Interviewer: How does a nanobody grip a site that mixes nonpolar helix side chains, charged groups and a strand's hydrogen-bonding backbone? The target is actin-depolymerizing factor 5-like from Haliotis, possibly one domain of it.

Target sequence: MPITIKIEEECFQAHASQAAGNAQWTVYRITNDNRIVMESQKARCFSVEDTIGMAGDSINAKVKSLWHQLVHSLPDEDGRYVMFDYVKLQKDATWSRACSFVFWLPKEANPESKSIYTAGKDTFKAALNTS

Starting nanobody: EVQLQASGGGFVQPGGSLRLSCAASGSISGYNYMGWFRQAPGKEREFVSAINIRDSSISYYADSVKGRFTISRDNSKNTVYLQMNSLRAEDTATYYCAPFKLTSDNWEIPYWGQGTQVTVSS

Backbone model:
């Protein structure tokens, strides 16, 4: 029997705001009644425009620092979805914005959390990519 | 449509100096930087230096060249220069110049012209 998970409109609004450059990442949560909601956003603090004049190692260290901050903010016993913005070096020596869908499912999450976040993952990811 | 011509490359001994030129044959008003990049055989292209075309007091350098290279612009000739001092063997590369625009999504480089070869060897 398929699990029905509803995506609240606030998720698309949050995603659009992040795509416009207002957020560094957005964290989404599934409620007990199987709705995906926006939980939090981190305001944009590092973008492509900041890379000029920085050494590549410094840029990569900043990206790694942002990743560590995100991971430290996530729960140890529950799943989450995250859209994470960073910058990536291209082969032509330029930097471009990159955006990754993060499926957070820690080993300590209970079986219901693991089941519902796994079930919703592909549908939610697809819904954000088409919005 | 703009065409950029990089020139001034050559052979030089370690510790020597060389001055590269980049002349634009069209309008660059749609861009906010003129930049120098380089690529050694078997290596990926890397950023060297950039100058803001609206405010020539604003310039940037890769850490590997800071203190040794100076970028400058002659507004009357629409030309950008790269003065390279204290050259080292690792500076050996083909040097490219390109206009570009920084946006929130990427460094927008419209095209890569032909480069000029710099070889530092005893």
């Amino acid at each position: 029997m398929p699990i029905t998970i509803k995506i609240e409109e606030e998720c698309f609004q949050a995603h659009a705001s992040q795509a416009a450059g207002n957020a560094q990442w957005t964290v989404y949560r599934i409620t007990n009644d199987n709705r995906i909601v926006m939980e939090s956003q981190k305001a944009r603090c590092f973008s492509v425009e900041d890379t000029i004049g920085m050494a590549g190692d410094s840029i990569n260290a900043k990206v790694k620092s942002l990743w560590h901050q995100l991971v430290h903010s996530l729960p140890d016993e529950d799943g989450r979805y995250v859209m994470f913005d960073y910058v990536k070096l291209q082969k032509d020596a330029t930097w471009s914005r990159a955006c990754s869908f993060v499926f957070w499912l820690p080993k300590e999450a209970n079986p219901e959390s693991k089941s519902i976040y796994t079930a919703g993952k592909d549908t939610f990811k697809a819904a954000l990519n088409t919005s | 449509e703009v065409q950029l011509q990089a020139s001034g490359g050559g052979f030089v001994q370690p510790g020597g100096s060389l001055r590269l030129s980049c002349a634009a044959s069209g309008s660059i008003s749609g861009y906010n930087y003129m930049g120098w990049f380089r690529q050694a055989p078997g290596k990926e292209r890397e950023f060297v230096s950039a100058i803001n075309i609206r405010d020539s007091s604003i310039s940037y350098y890769a850490d590997s060249v800071k203190g040794r290279f100076t970028i400058s612009r002659d507004n009357s000739k629409n030309t950008v220069y790269l003065q390279m001092n204290s050259l080292r063997a690792e500076d050996t590369a083909t040097y490219y110049c390109a206009p570009f625009k920084l946006t929130s999504d990427n460094w927008e480089i419209p095209y890569w012209g032909q480069g000029t070869q710099v070889t530092v060897s005893s």

Designer: It has to cover nonpolar surface while giving buried polar groups partners. Every judgment of binding here, like every structure, comes from computation rather than experiment. With each chain numbered sequentially, the nanobody starts with Tyr33, Tyr60, Phe100, Leu102 and Trp107 around target Ile52. Its CDR3 loop follows the target strand from Thr94 to Arg97, while its framework meets target Asp92 and Ala93.

Interviewer: What does Y33I+F100Y+T103L do, across CDR1 and CDR3?

Designer: Predicted binding is far weaker. Binder Tyr33 and Phe100 originally rest against target Ile52, while Thr103 grazes target Val48 and Glu49. The variant has no reliable placement, and no single change can be blamed.

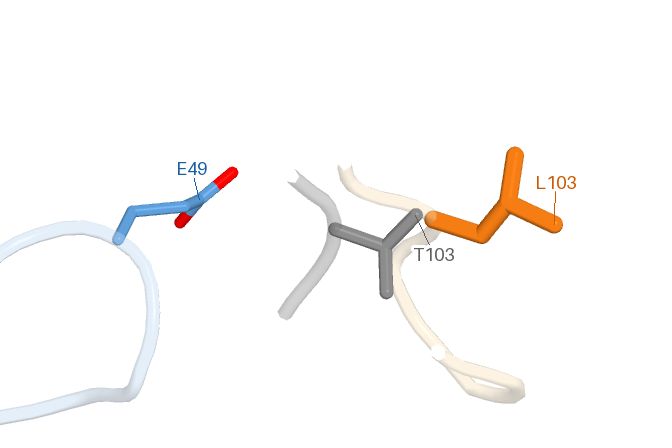
T103L near target Glu49, overlaid on the earlier pose, with the old side chain gray, the new one orange and the target blue. Dashes in these pictures mark polar contacts in a single prediction; a bond that most other predictions lack is treated as absent in the text.

Interviewer: And P110D, late in CDR3?

Designer: It is predicted to boost binding and becomes the incumbent. Neither side chain touches the target steadily, but binder Ser104 gains a backbone hydrogen bond with target Val48, and binder Asp105 now packs against target Arg97. Removing proline's constraint may let the loop settle differently.

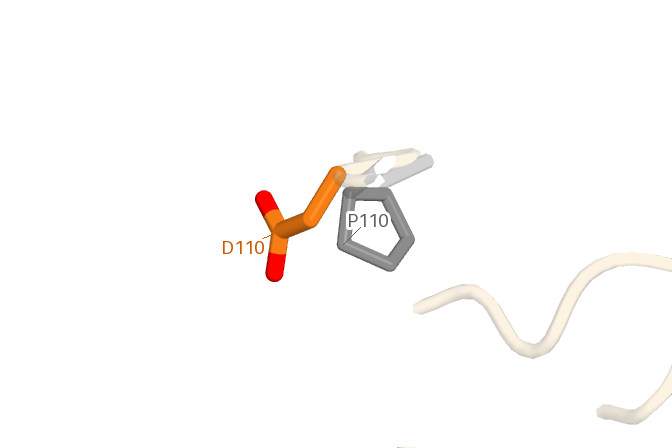
P110D, with no target residue close enough to draw.

Interviewer: What about N106S in the same loop?

Designer: It is predicted to be tolerated, without displacing the incumbent. Asparagine hydrogen-bonds to target Ser96, whereas the shorter serine only rests against it. Some contacts elsewhere also lapse, including those just gained, so they appear dispensable here.

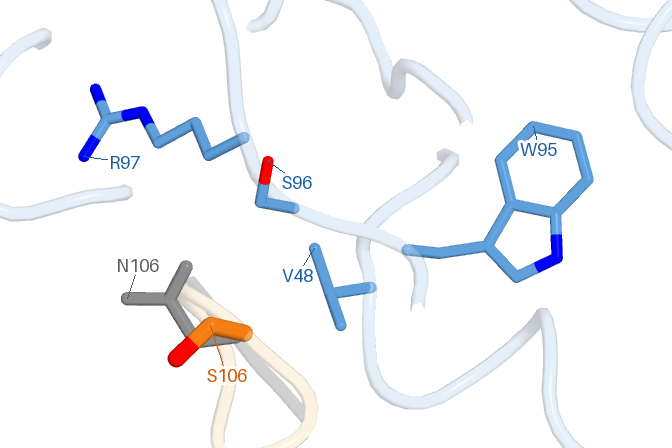
N106S beside target Val48, Trp95, Ser96 and Arg97.

Interviewer: How does D105M fare?

Designer: Predicted binding is about the same, so aspartate stays. Methionine gives up salt bridges with target Arg44 and Arg97 but keeps the packing and backbone hydrogen bond with Arg97. That suggests the charge adds little net benefit, perhaps because water competes for those groups.

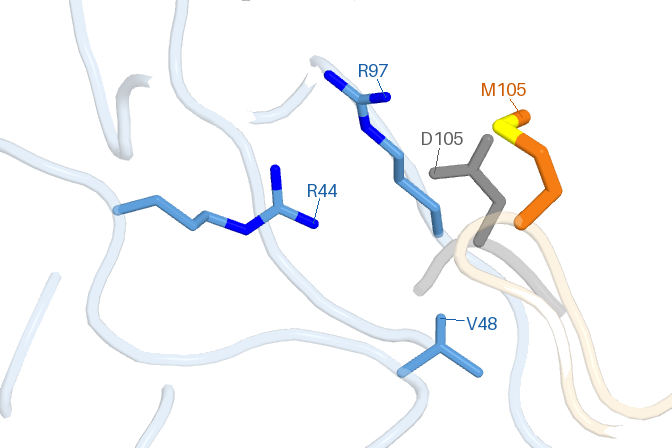
D105M with target Arg44, Val48 and Arg97.

Interviewer: And F100V, early in CDR3?

Designer: This design is predicted to bind more weakly and is dropped. Phenylalanine reaches target Ile52, while the smaller valine makes no lasting contact. Losing that packing may be costly when nothing else changes.

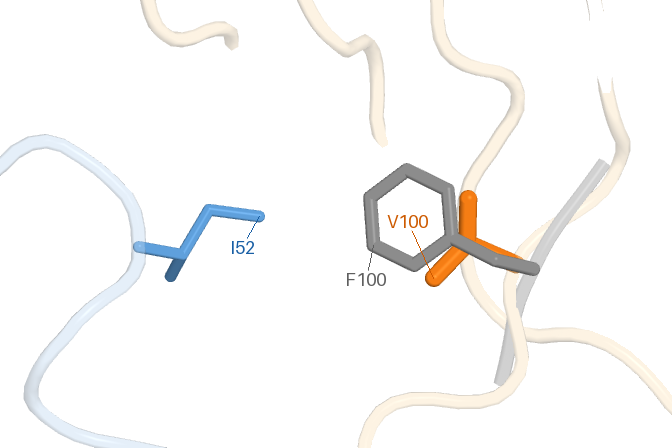
F100V beside target Ile52.

Interviewer: What happens with R54Y+D105Q+W107R, spanning CDR2 and CDR3?

Designer: It is predicted to impair binding severely, leaving no dependable bound arrangement. In the incumbent, Arg54 has no stable contact and Asp105 pairs with the target arginines. Binder Trp107 packs against target Ile52, Thr94 and Trp95, and hydrogen-bonds to Thr51 and, through its backbone, Trp95. Putting a charge there is a plausible cause, though this design cannot isolate it.

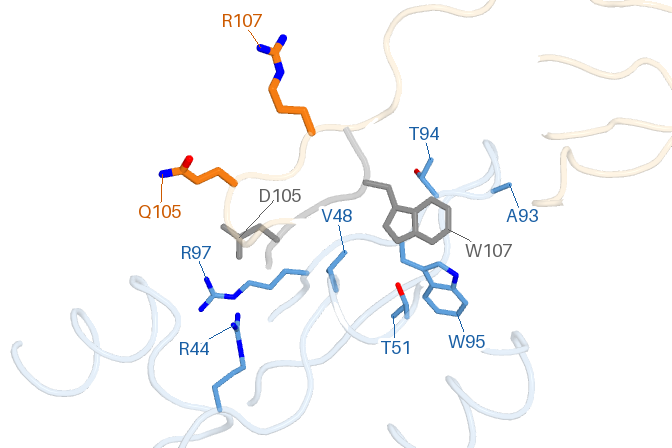
W107R and D105Q overlaid on the earlier pose, near target Arg44, Thr51, Trp95 and Arg97.

Interviewer: What does S104P do in CDR3?

Designer: Predicted binding is essentially unchanged, and serine remains. Both residues make a backbone hydrogen bond with target Val48 and lie against Glu49, so the loop's shape apparently accommodates proline's ring.

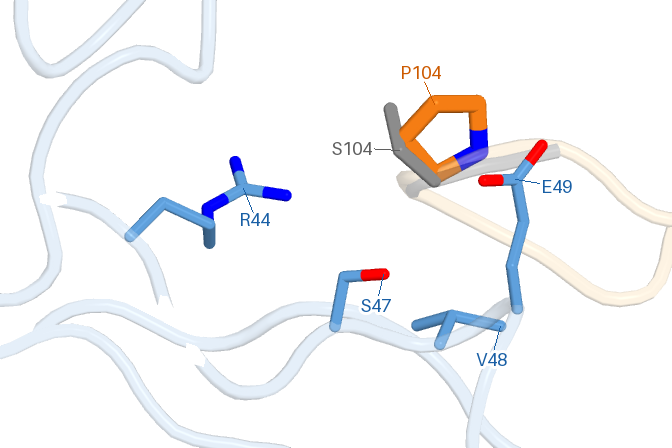
S104P with target Arg44, Ser47, Val48 and Glu49.

Interviewer: And N106T?

Designer: It is predicted to diminish binding, so asparagine stays. Threonine exchanges the hydrogen bond to target Ser96 for packing there and a bond to the target Trp95 backbone. Elsewhere, binder Ser104 loses its bond with target Val48, and packing lapses between binder Asp105 and target Arg97 and between binder Trp112 and target Asp92. Since serine is tolerated, threonine's extra methyl may be shifting the loop.

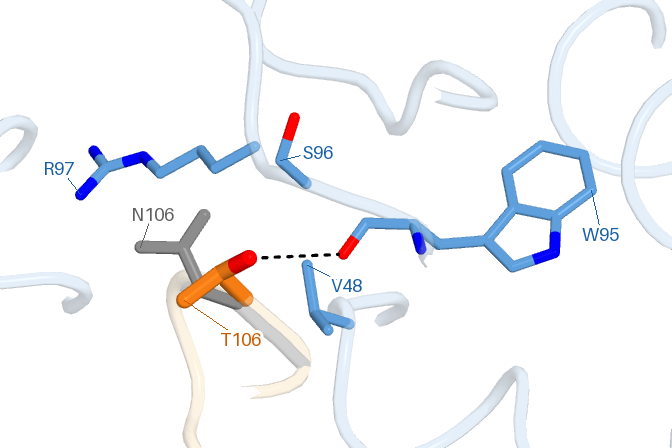
N106T beside target Val48, Trp95, Ser96 and Arg97.

Interviewer: How about W107I?

Designer: It is predicted to be highly damaging. Tryptophan spans the target helix at Thr51 and Ile52 and the strand at Thr94 and Trp95, but with isoleucine no credible complex emerges. Being nonpolar seems insufficient without the broad ring and its hydrogen-bond donor.

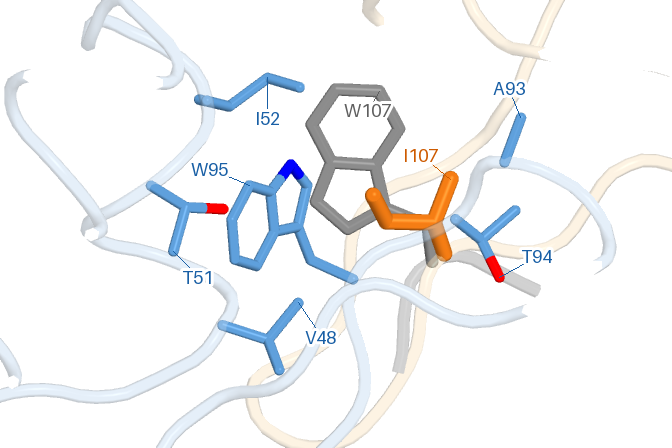
W107I among target Val48, Thr51, Ile52, Thr94 and Trp95.

Interviewer: What of F100I+D105Q+I109V, all in CDR3?

Designer: Predicted binding is stronger, and all three join P110D in the incumbent. Binder Ile100 lacks the old contact with target Ile52, and binder Val109 only brushes target Thr94. Binder Gln105 keeps the backbone bond with target Arg97 but no salt bridges. Nearby, binder Ser104 switches its hydrogen bond from target Val48 to Glu49, and binder Asn106 goes from bonding target Ser96 to resting against it. These contacts do not explain the gain, and no one change earns the credit.

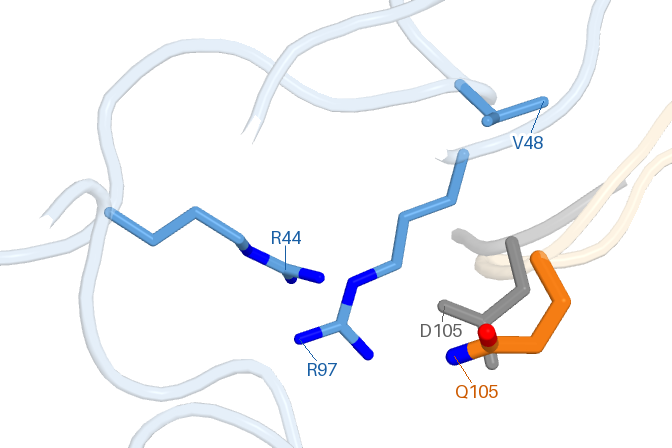
D105Q with target Arg44, Val48 and Arg97.

Interviewer: And W107R alone?

Designer: The design is predicted to bind far more weakly. It cannot be placed with confidence, whereas tryptophan fits against target Ile52, Thr94 and Trp95. Arginine can donate hydrogen bonds, but its flexible, charged chain probably suits this surface poorly.

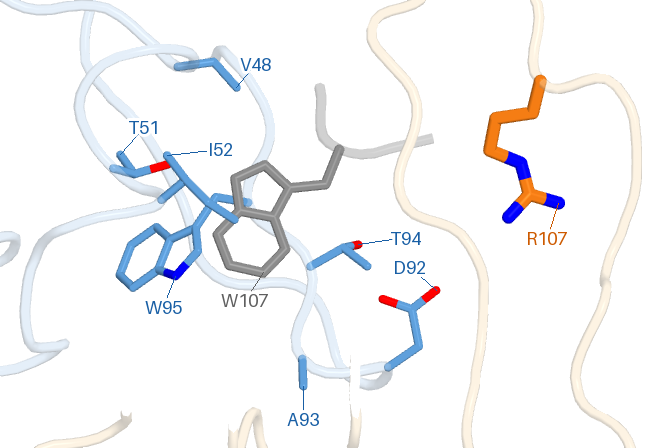
W107R overlaid on the earlier pose, near target Thr51, Ile52, Asp92, Thr94 and Trp95.

Interviewer: What about the charge reversal next door, E108K?

Designer: Predicted binding holds about level, and glutamate is retained. Neither residue engages the target consistently, which may be why the charge matters little.

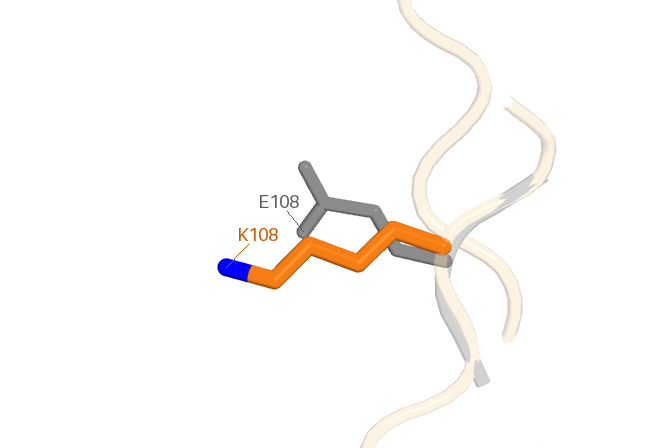
E108K, with no target residue within drawing range.

Interviewer: How does Y33W+L102H+T103Y fare?

Designer: It is predicted to diminish binding sharply, with no trustworthy pose. In the incumbent, Tyr33 touches target Ile52, Leu102 covers target Val48, Glu49 and Ile52, and Thr103 skims that helix. Larger rings might crowd it, or histidine might be too polar, but the effects cannot be separated.

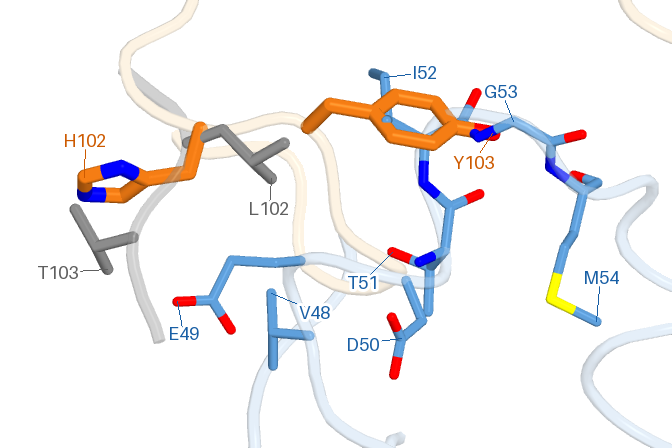
L102H and T103Y overlaid on the earlier pose, beside target Val48 through Met54.

Interviewer: And S104Y?

Designer: It is predicted to improve binding and is carried forward. Serine's backbone hydrogen bond to target Glu49 goes, while tyrosine lies against target Ala19, Ala20 and Gly21 and bonds to the Ala19 backbone. Binder Asn106 also regains its bond to target Ser96. Such small target residues leave their backbone accessible, which plausibly suits a flat ring tipped with a hydroxyl.

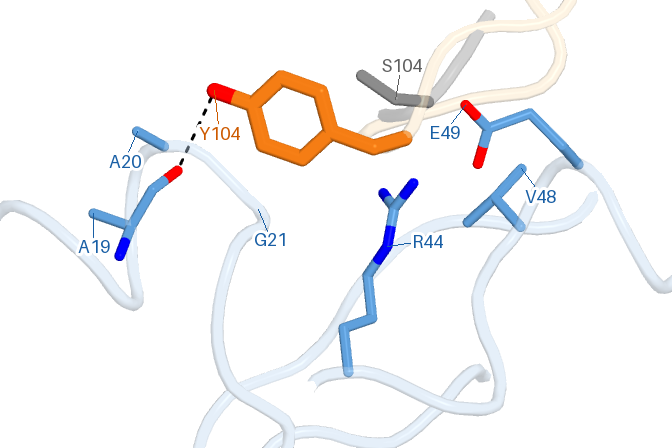
S104Y with target Ala19, Ala20, Gly21, Arg44, Val48 and Glu49.

Interviewer: What does W107N do?

Designer: Predicted binding is much weaker, so tryptophan stays. No convincing arrangement replaces its contacts with the target helix and strand. Asparagine offers hydrogen bonding but presumably too little surface to span them.

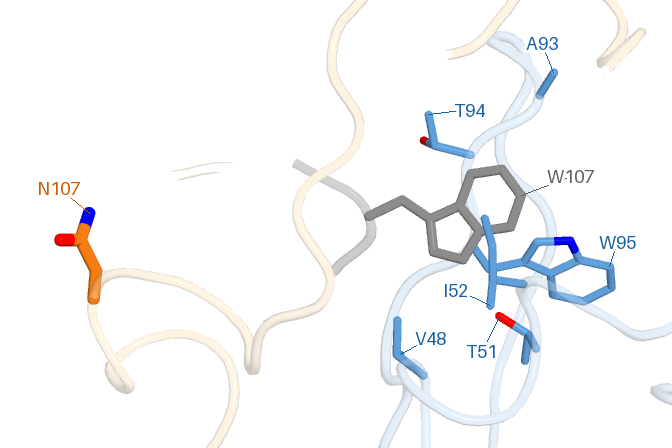
W107N overlaid on the earlier pose, near target Thr51, Ile52, Thr94 and Trp95.

Interviewer: Which design comes out best overall?

Designer: The one carrying F100I+S104Y+D105Q+I109V+P110D. It is predicted to bind far more tightly than the start, with moderate confidence in the modelled interface.

Final sequence: EVQLQASGGGFVQPGGSLRLSCAASGSISGYNYMGWFRQAPGKEREFVSAINIRDSSISYYADSVKGRFTISRDNSKNTVYLQMNSLRAEDTATYYCAPIKLTYQNWEVDYWGQGTQVTVSS

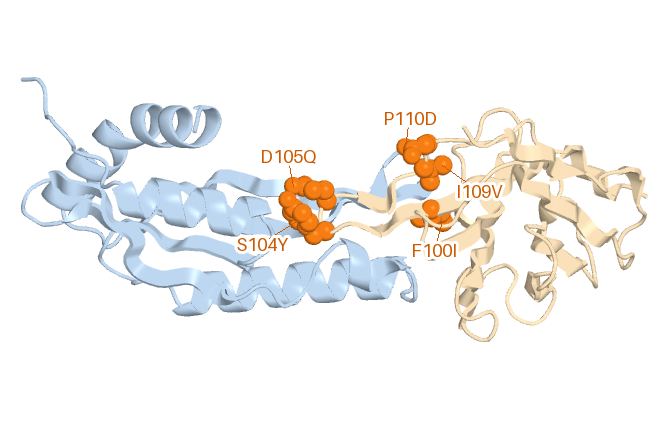
The final complex, with the target pale blue, the binder pale orange and side chains that differ from the start as orange spheres.

Interviewer: So what does this target want from a binder?

Designer: The predictions favor tryptophan at binder position 107, bridging helix and strand, with binder Tyr33, Tyr60 and Leu102 supplying aromatic and aliphatic cover for target Ile52. They favor tyrosine at binder 104, reaching target Ala19 through Gly21, and aspartate over proline at binder 110. Framework Phe37, Arg45 and Trp112 meet target Asp92 through Thr94, though alternatives there are untested.

Along the binder's CDR3, position 105 bonds through its backbone and needs no negative charge, 106 accepts asparagine or serine, and 108 takes either charge. The predictions argue against isoleucine, arginine or asparagine at 107, threonine at 106, valine alone at 100, and either combination that alters Tyr33 and Thr103 along with another residue facing the target helix.